Designing an antibody against an acidic patch of isoaspartyl peptidase

How does an antibody grip a surface crowded with negative charge? This site on an isoaspartyl peptidase from Oscillospiraceae is rich in aspartates, with an arginine and some aromatic rings among them. A carboxylate gives up its surrounding water reluctantly, so a binder that covers one generally has to offer hydrogen bonds or positive charge in return.

Target sequence: MKYIVHKRFKNKAICGDVNLPALTECESYDGFITYEGKTICCETSENAHQYFSRNDDGMGMVRGHLTQSIQKALSKRDSDYQDRWDMVWDDNVCKKYKRTDYEDYWLWNHEFFHASIDDLRHIAQLVGVKEVM

Starting antibody, heavy and light variable domains: VH: DVQLQESGPSLVKPSQTLSLTCSVTGDSITSRSWSWIRKFPGNRLEYMGYVLALGTARYNPSLKSRISITRDTSKNQYYLDLNSVTTEDTATYYCANRSLDYWGQGTLVTVSA VL: DIVLTQSPATLSVTPGNSVSLSCRASQSISDFLHWYQQKSHESPRLLIKYAETLESGIPSRFRGRGRGTRFRLSINSVETEDFGMYFCQQSIRRIRTFGGGTKLEIK

This is the structural model for those sequences.
Amino acid sequence: MKYIVHKRFKNKAICGDVNLPALTECESYDGFITYEGKTICCETSENAHQYFSRNDDGMGMVRGHLTQSIQKALSKRDSDYQDRWDMVWDDNVCKKYKRTDYEDYWLWNHEFFHASIDDLRHIAQLVGVKEVM
Amino acid sequence: DVQLQESGPSLVKPSQTLSLTCSVTGDSITSRSWSWIRKFPGNRLEYMGYVLALGTARYNPSLKSRISITRDTSKNQYYLDLNSVTTEDTATYYCANRSLDYWGQGTLVTVSA
Amino acid sequence: DIVLTQSPATLSVTPGNSVSLSCRASQSISDFLHWYQQKSHESPRLLIKYAETLESGIPSRFRGRGRGTRFRLSINSVETEDFGMYFCQQSIRRIRTFGGGTKLEIK
């Protein structure tokens, strides 16, 4: 599977310290994101979700932007905070990406970070992300 | 800013349906979600449910299928219907927004034969 | 369901003294805990949101603290207008729950 770095990754990888600029193209092997034969992280890890995006369709930069923007919009504790979360809880597209092992909390499952651009644009519009790509 | 006001009967007989209206001014009821809360004798508060900006309603499981929350967007009002009431439903009923920072004045409903 | 347990049930205080009210959650609610005041024949009034944030228009003598399962509301130098009921409320679940309340009364 193809990945792209959507935000500079300057952290400790499995292979040691790395510095991967945005737009760096990576691949996954056996569930790990790799670059030039070096193992970076598990593709289900927090680091993978925060810095890397699936890019088999060439839309990895857009996917990374949308997932980060959606999470940022939902974290904003303005007067619409609770209404935005109410909309998420009730939306059939959002429900496809909810972790099912947490009945009382909303946590995004791993598939959210691989979601179709159409689904991510739907969710972004729902939660009030401006300039939805 | 936003103001809410409850209206409806103050006395309801057991087994009947309790029906209340919340009139909202200063905001459109389609712009956000709206709640019903009640306060029993003895100062116990219960969150009854809410209606979303898009019109879907969600209810406290403790009320099972007895509760219905609806709205009329042309009147800027939303409604509470509570079916098959008993004396245990005697309470002061409040409408409020979802964040519970704007409340109506409350209306006491007594369920009595 | 998340149970919120408030203590004490009643707190008697002479105006000018300071008090602290307790709210304990049956499981972690992070900082999704809010405090309300309700005087006789009035609607509840939001005092503190998200455990520690003072609502606009609320006097600075009110202060919230806590995270997780243990929360406190403090009132520095209680005034005669502060007597009434105080409730905590959680917003981590879609169906909110309230504590049983603390009655603040004149000693």

All structures and outcomes here are computed, and none is measured. Numbering runs sequentially along each chain, without a standard antibody scheme. Residues marked heavy or light belong to the antibody.

The target presents Asp80, Tyr81, Gln82, Asp83, Asp86, Trp89 and Asp90 on helices, and Arg77, Asp78, Ser79, Asp104 and Tyr105 on loops. Each variant is made from the best design so far, initially the starting antibody, and compared with it.

1. What happens when heavy Y50S replaces a tyrosine in CDR-H2 with serine? The variant is predicted to bind worse. Heavy Tyr50 rests against the target's Asp86, whereas serine makes no lasting contact, and heavy Leu52 also loses touch with the target's Asp90. Serine keeps a hydroxyl but probably lacks the reach of the ring, so tyrosine stays.

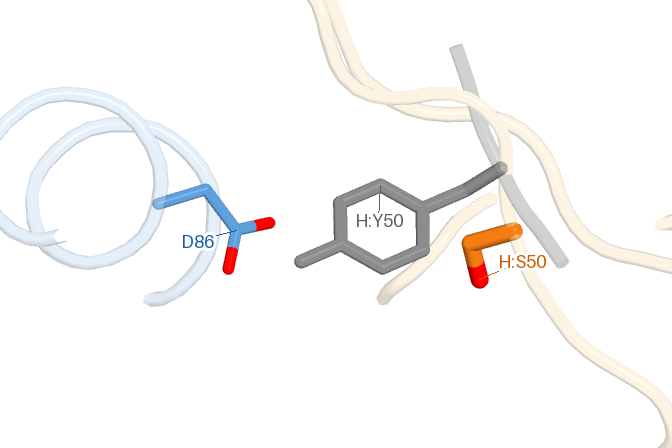
Heavy Y50S near the target's Asp86, with the old side chain in gray, the new one in orange and target residues in blue. The close-ups each come from a single predicted structure, whose polar contacts are dashed; the text follows the consensus of the predictions, so the two can differ.

2. How does heavy T56S, which removes a methyl group in CDR-H2, fare? Predicted binding is about the same. Heavy Thr56 only grazes the target's Asp90, while serine forms a hydrogen bond to it, and heavy Ser33 gains one to the target's Asp86. These bonds may do little more than replace bonds to water, and the swap is not kept.

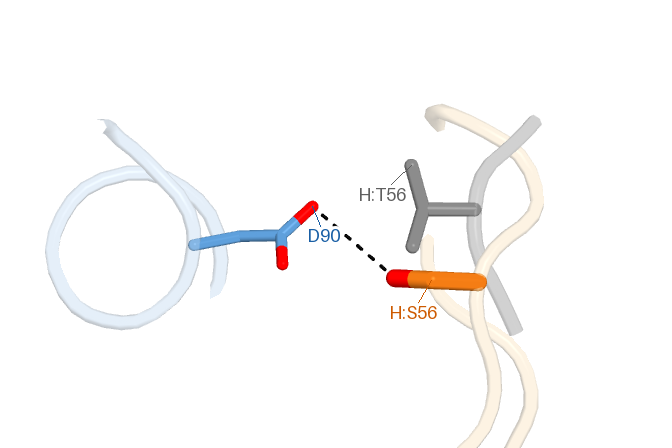
Heavy T56S beside the target's Asp90.

3. What about a ring at the same position, with heavy T56H? This variant is predicted to bind about as well as the starting antibody. Histidine both lies against the target's Asp90 and hydrogen-bonds to it, and the bond from heavy Ser33 to the target's Asp86 appears again. The position seems to accept polar side chains of different sizes without a clear preference, and threonine remains.

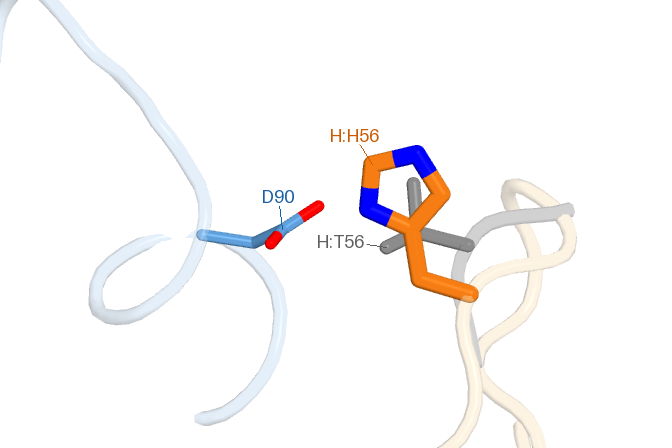
Heavy T56H beside the target's Asp90.

4. What comes of light Q27L+D31Q+Y50K, spread over CDR-L1 and CDR-L2? The antibody is predicted to bind far worse, and the complex can no longer be modelled reliably. In the starting design, light Asp31 forms a salt bridge with the target's Arg77 and light Tyr50 lies against it, while light Gln27 has no regular partner. Removing the negative charge and placing a lysine near that arginine could turn attraction into repulsion. The swaps are not separated, however, and all are dropped.

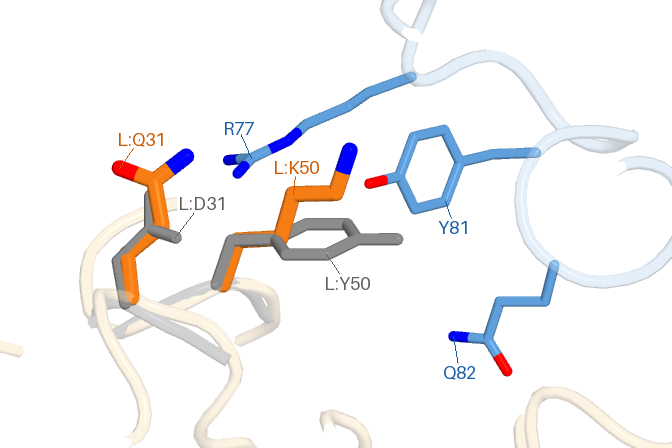
Light Y50K and D31Q laid onto the earlier design's pose, with the target's Arg77, Tyr81 and Gln82.

5. How does the antibody respond to light D31N+S91G+R94K, in CDR-L1 and CDR-L3? Predicted binding is much worse, with no trustworthy placement on the target. Before the swaps, light Asp31 pairs with the target's Arg77, light Ser91 brushes its Gln82 and light Arg94 rests on its Trp89. Asparagine lacks the charge, glycine may loosen the loop, and lysine lacks arginine's flat guanidinium group. Any of these could contribute, and the variant is set aside.

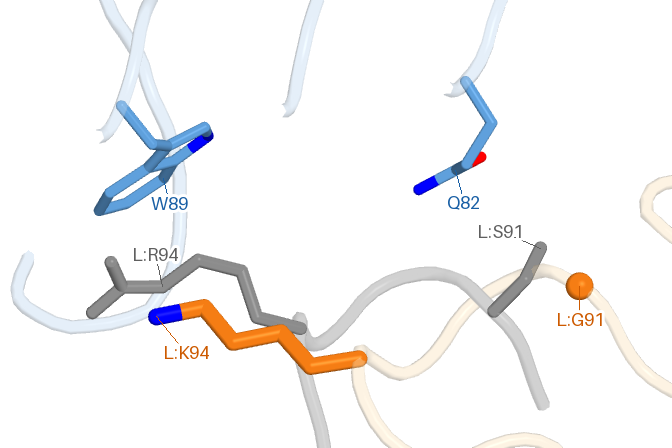
Light R94K and S91G with the target's Gln82 and Trp89.

6. What does light R93N do, taking a positive charge out of CDR-L3? It leaves predicted binding essentially unchanged. Light Arg93 lies against the target's Asp104 and forms a salt bridge with it, whereas asparagine keeps only the close contact. The bridge therefore seems to add little, perhaps because water competes well for these charges. The swap brings no gain and is not adopted.

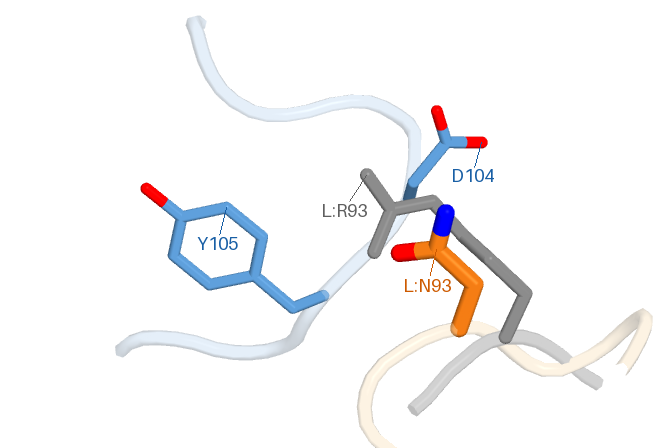
Light R93N with the target's Asp104 and Tyr105.

7. What follows from light R94A, at the next position in that loop? The variant is predicted to bind far worse, and its position on the target becomes uncertain. Alanine removes most of the side chain that lies on the target's Trp89. Arginine suits tryptophan because its broad, charged end can stack on the electron-rich ring. This single swap suggests that light Arg94 is an anchor, and that its replacement may have contributed in variant 5. The arginine stays.

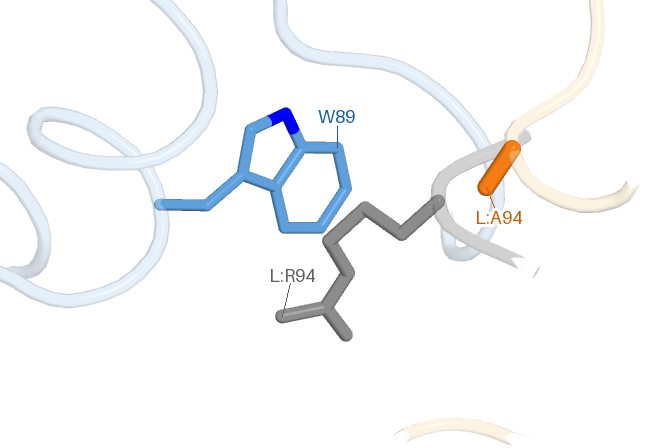
Light R94A beside the target's Trp89.

8. What is the effect of heavy Y50L+S99D together with light D31N? The combination is predicted to bind much worse and yields no dependable model of the complex. It removes the heavy Tyr50 ring from the target's Asp86 and the light Asp31 charge from its Arg77. It also puts a carboxylate in CDR-H3, where heavy Ser99 skims the target's Ser79 and Gln82, close to several acids. Each change is a plausible cause, none is isolated, and none is carried forward.

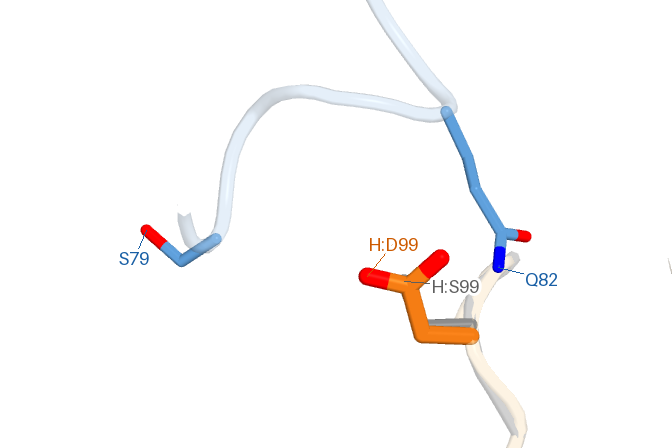
Heavy S99D laid onto the earlier design's pose, with the target's Ser79 and Gln82.

9. How does heavy S33F, a phenylalanine in CDR-H1, turn out? Predicted binding falls sharply, and no convincing bound arrangement emerges. Heavy Ser33 hydrogen-bonds to the target's Asp83 through both its backbone and its side chain. Phenylalanine has no hydroxyl, and its bulk probably keeps the loop from approaching the helix. Serine is retained.

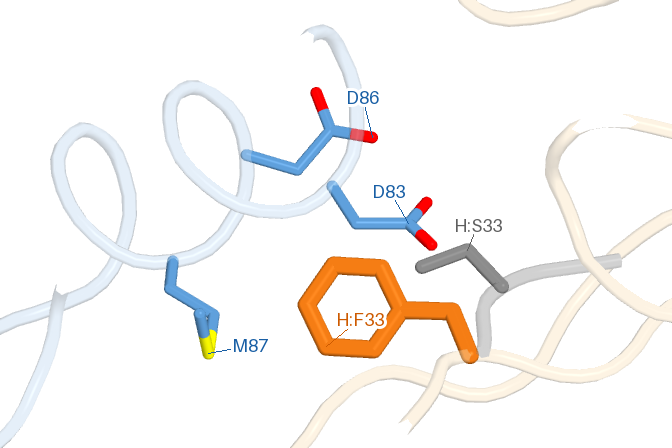
Heavy S33F with the target's Asp83, Asp86 and Met87.

10. What happens with light F32L, which trades a ring in CDR-L1 for a branched chain? The variant is predicted to bind better and becomes the best design so far. Light Phe32 lies against the target's Arg77 and Tyr81, while leucine keeps only the Tyr81 contact. Heavy Ser33 gains a hydrogen bond to the target's Asp86, but that bond also appears in variants 2 and 3 without benefit. The smaller side chain may fit more comfortably, though the contacts alone do not explain the gain.

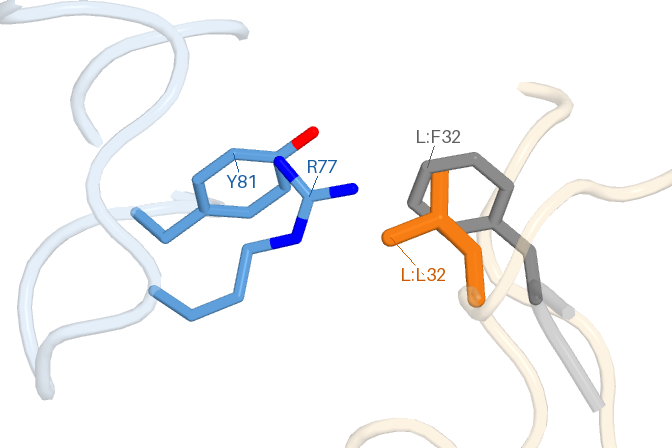
Light F32L with the target's Arg77 and Tyr81.

11. Does heavy L54G, which removes a side chain from CDR-H2, change the outcome? Predicted binding hardly moves. Neither leucine nor glycine makes a sustained contact with the target, which fits a position that contributes little directly. The design carrying only light F32L remains the best so far.

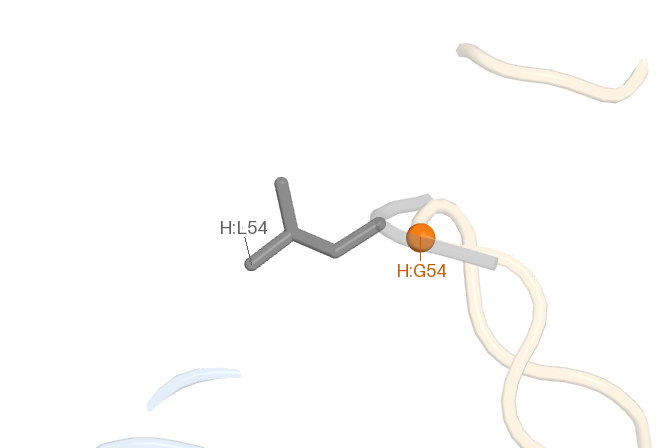
Heavy L54G, with no target residue close enough to be drawn.

12. What results from light R96N in CDR-L3? The antibody is predicted to bind better, and the swap joins light F32L in the best design so far. Light Arg96 hydrogen-bonds to the target's Gln82, which asparagine scarcely reaches. Elsewhere, heavy Tyr50 gains a hydrogen bond and close packing with the target's Asp86, and heavy Thr56 bonds to its Asp90. Heavy Arg98 loses its packing on Asp86, and light Arg93 loses its salt bridge to the target's Asp104. Shortening the side chain may let the whole antibody settle into a more favorable position against the helix.

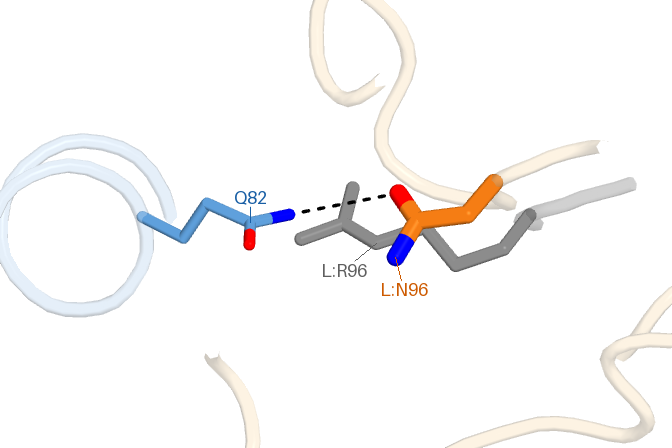
Light R96N beside the target's Gln82.

13. What does heavy D101E achieve by lengthening an acid in CDR-H3? It makes no clear difference to predicted binding. Heavy Asp101 has no stable contact with the target, while glutamate reaches far enough to hydrogen-bond to the target's Ser79. Bringing negative charge closer to an acidic surface may offset that bond. The swap is left out.

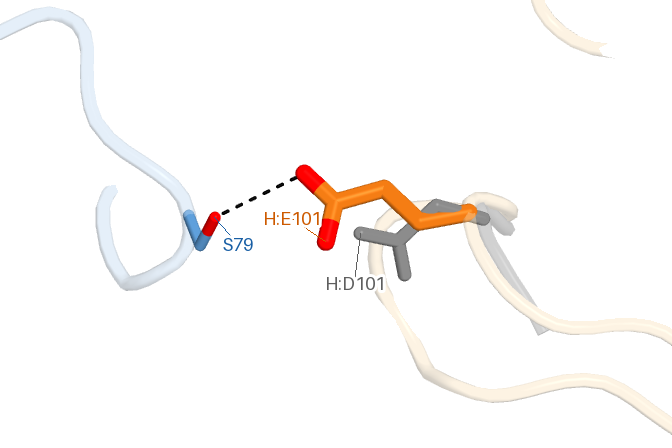
Heavy D101E beside the target's Ser79.

14. How does heavy S99A, which removes a hydroxyl in CDR-H3, compare? The variant is predicted to bind about equally well. Serine and alanine both sit at the limit of contact with the target's Ser79 and Gln82, so the hydroxyl appears dispensable. Either small residue seems to serve, and serine is kept.

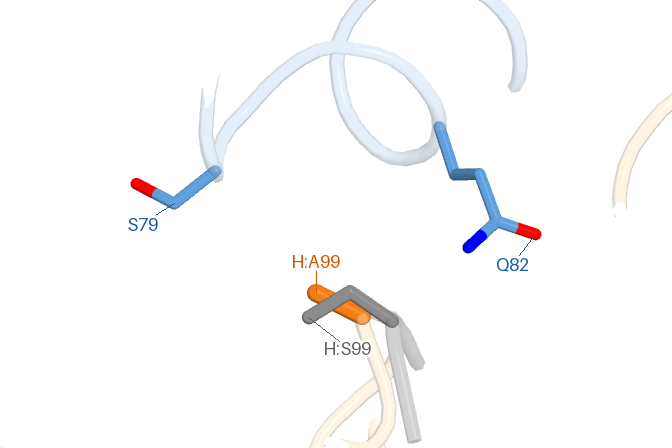
Heavy S99A with the target's Ser79 and Gln82.

15. What about its neighbor, changed by heavy R98I? This variant is predicted to bind far worse, and the modelled complex is no longer reliable. Heavy Arg98 runs along the target's Gln82 and Asp83 and forms a salt bridge with its Asp86. Isoleucine is shorter and nonpolar, so it probably leaves these carboxylates without a suitable partner in the middle of the site. Arginine stays.

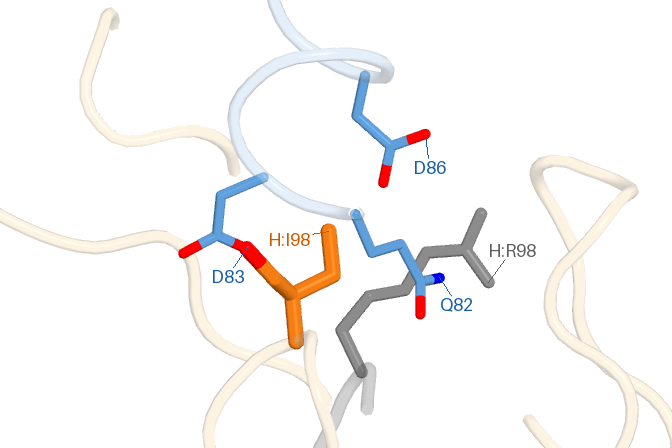
Heavy R98I with the target's Gln82, Asp83 and Asp86.

16. What is the result of heavy R32P in CDR-H1? Predicted binding is worse. In the best design so far, heavy Arg32 forms a salt bridge with the target's Asp80, whereas proline simply rests against its Asp83. Heavy Ser33 also loses its backbone bond to Asp83 and its bond to Asp86, and heavy Thr56 lets go of the target's Asp90. Proline likely reshapes the loop as well as removing a charge, and the swap is discarded.

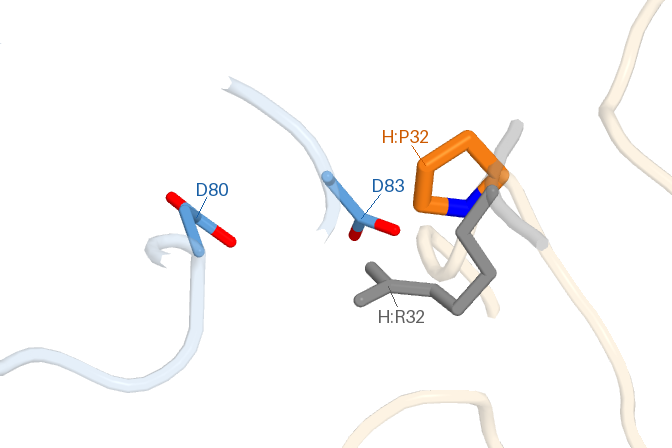
Heavy R32P with the target's Asp80 and Asp83.

17. How does heavy L52S+L54G+T56S, all within CDR-H2, perform? The variant is predicted to bind better, and all three swaps are kept. Heavy Leu52 presses a nonpolar group against the target's Asp86 and Asp90, whereas serine offers Asp90 a hydrogen bond. Heavy Ser56 preserves threonine's bond to Asp90, and heavy Gly54, like the leucine before it, has no steady partner. Heavy Arg32 adds a salt bridge to the target's Asp83, and light Leu32 now touches its Arg77. Because L54G and T56S each made little difference in earlier designs, L52S is a tempting explanation, but it is never tested alone and the swaps may act together.

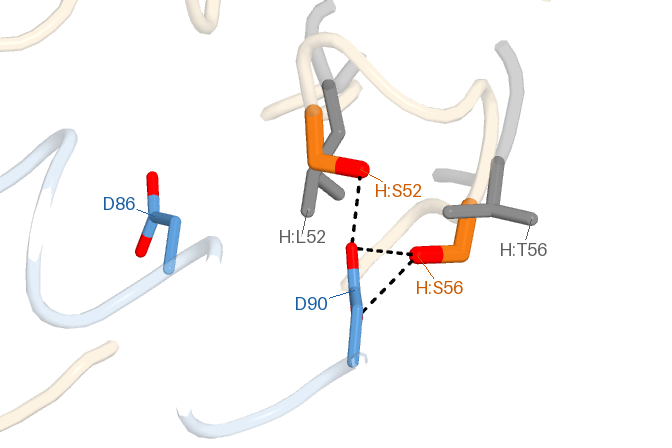
Heavy L52S and T56S with the target's Asp86 and Asp90.

The best design overall carries heavy L52S+L54G+T56S and light F32L+R96N. It is predicted to bind far better than the starting antibody, and its interface is modelled with confidence.

Final sequences: VH: DVQLQESGPSLVKPSQTLSLTCSVTGDSITSRSWSWIRKFPGNRLEYMGYVSAGGSARYNPSLKSRISITRDTSKNQYYLDLNSVTTEDTATYYCANRSLDYWGQGTLVTVSA VL: DIVLTQSPATLSVTPGNSVSLSCRASQSISDLLHWYQQKSHESPRLLIKYAETLESGIPSRFRGRGRGTRFRLSINSVETEDFGMYFCQQSIRRINTFGGGTKLEIK

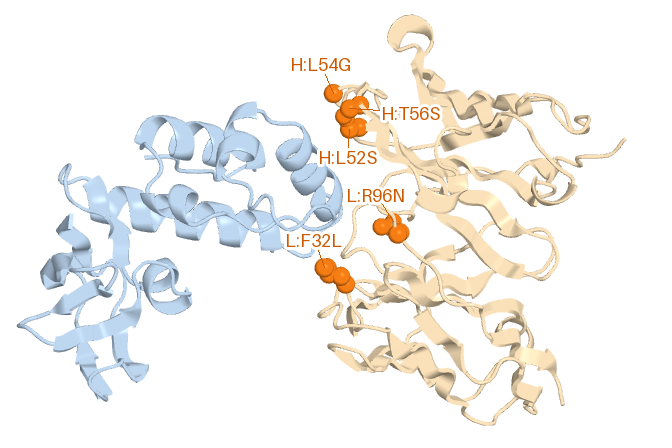
The whole final complex, with the target in pale blue, the antibody in pale orange and side chains that differ from the start as orange spheres.

What does this target want from a binder? Along its acidic helix, the predictions favor positive charges and hydrogen-bond donors. Heavy Arg32 pairs with the target's Asp80 and Asp83, and heavy Arg98 with its Asp86. Heavy Ser33 supplies a small donor for Asp83 and Asp86, and heavy Tyr50 brings a ring and hydroxyl to Asp86. Heavy Ser52 and Ser56 both bond to the target's Asp90, although their benefit is seen only in a combined change.

On the light chain, the predictions favor arginine at 94 against the target's Trp89, leucine over phenylalanine at 32 beside its Tyr81, and asparagine over arginine at 96 near its Gln82. Light Asp31 and Tyr50 seem worth preserving around the target's Arg77, though both are changed only alongside other residues. Heavy 54, 56, 99 and 101 and light 93 tolerate the single swaps tried.

The predictions argue against a bulky nonpolar residue at heavy 33, proline at heavy 32, a short side chain at heavy 50, and loss of the arginines at heavy 98 or light 94. They also caution against judging a swap by one bond, since several new hydrogen bonds bring no predicted gain and two favorable swaps give up a direct contact.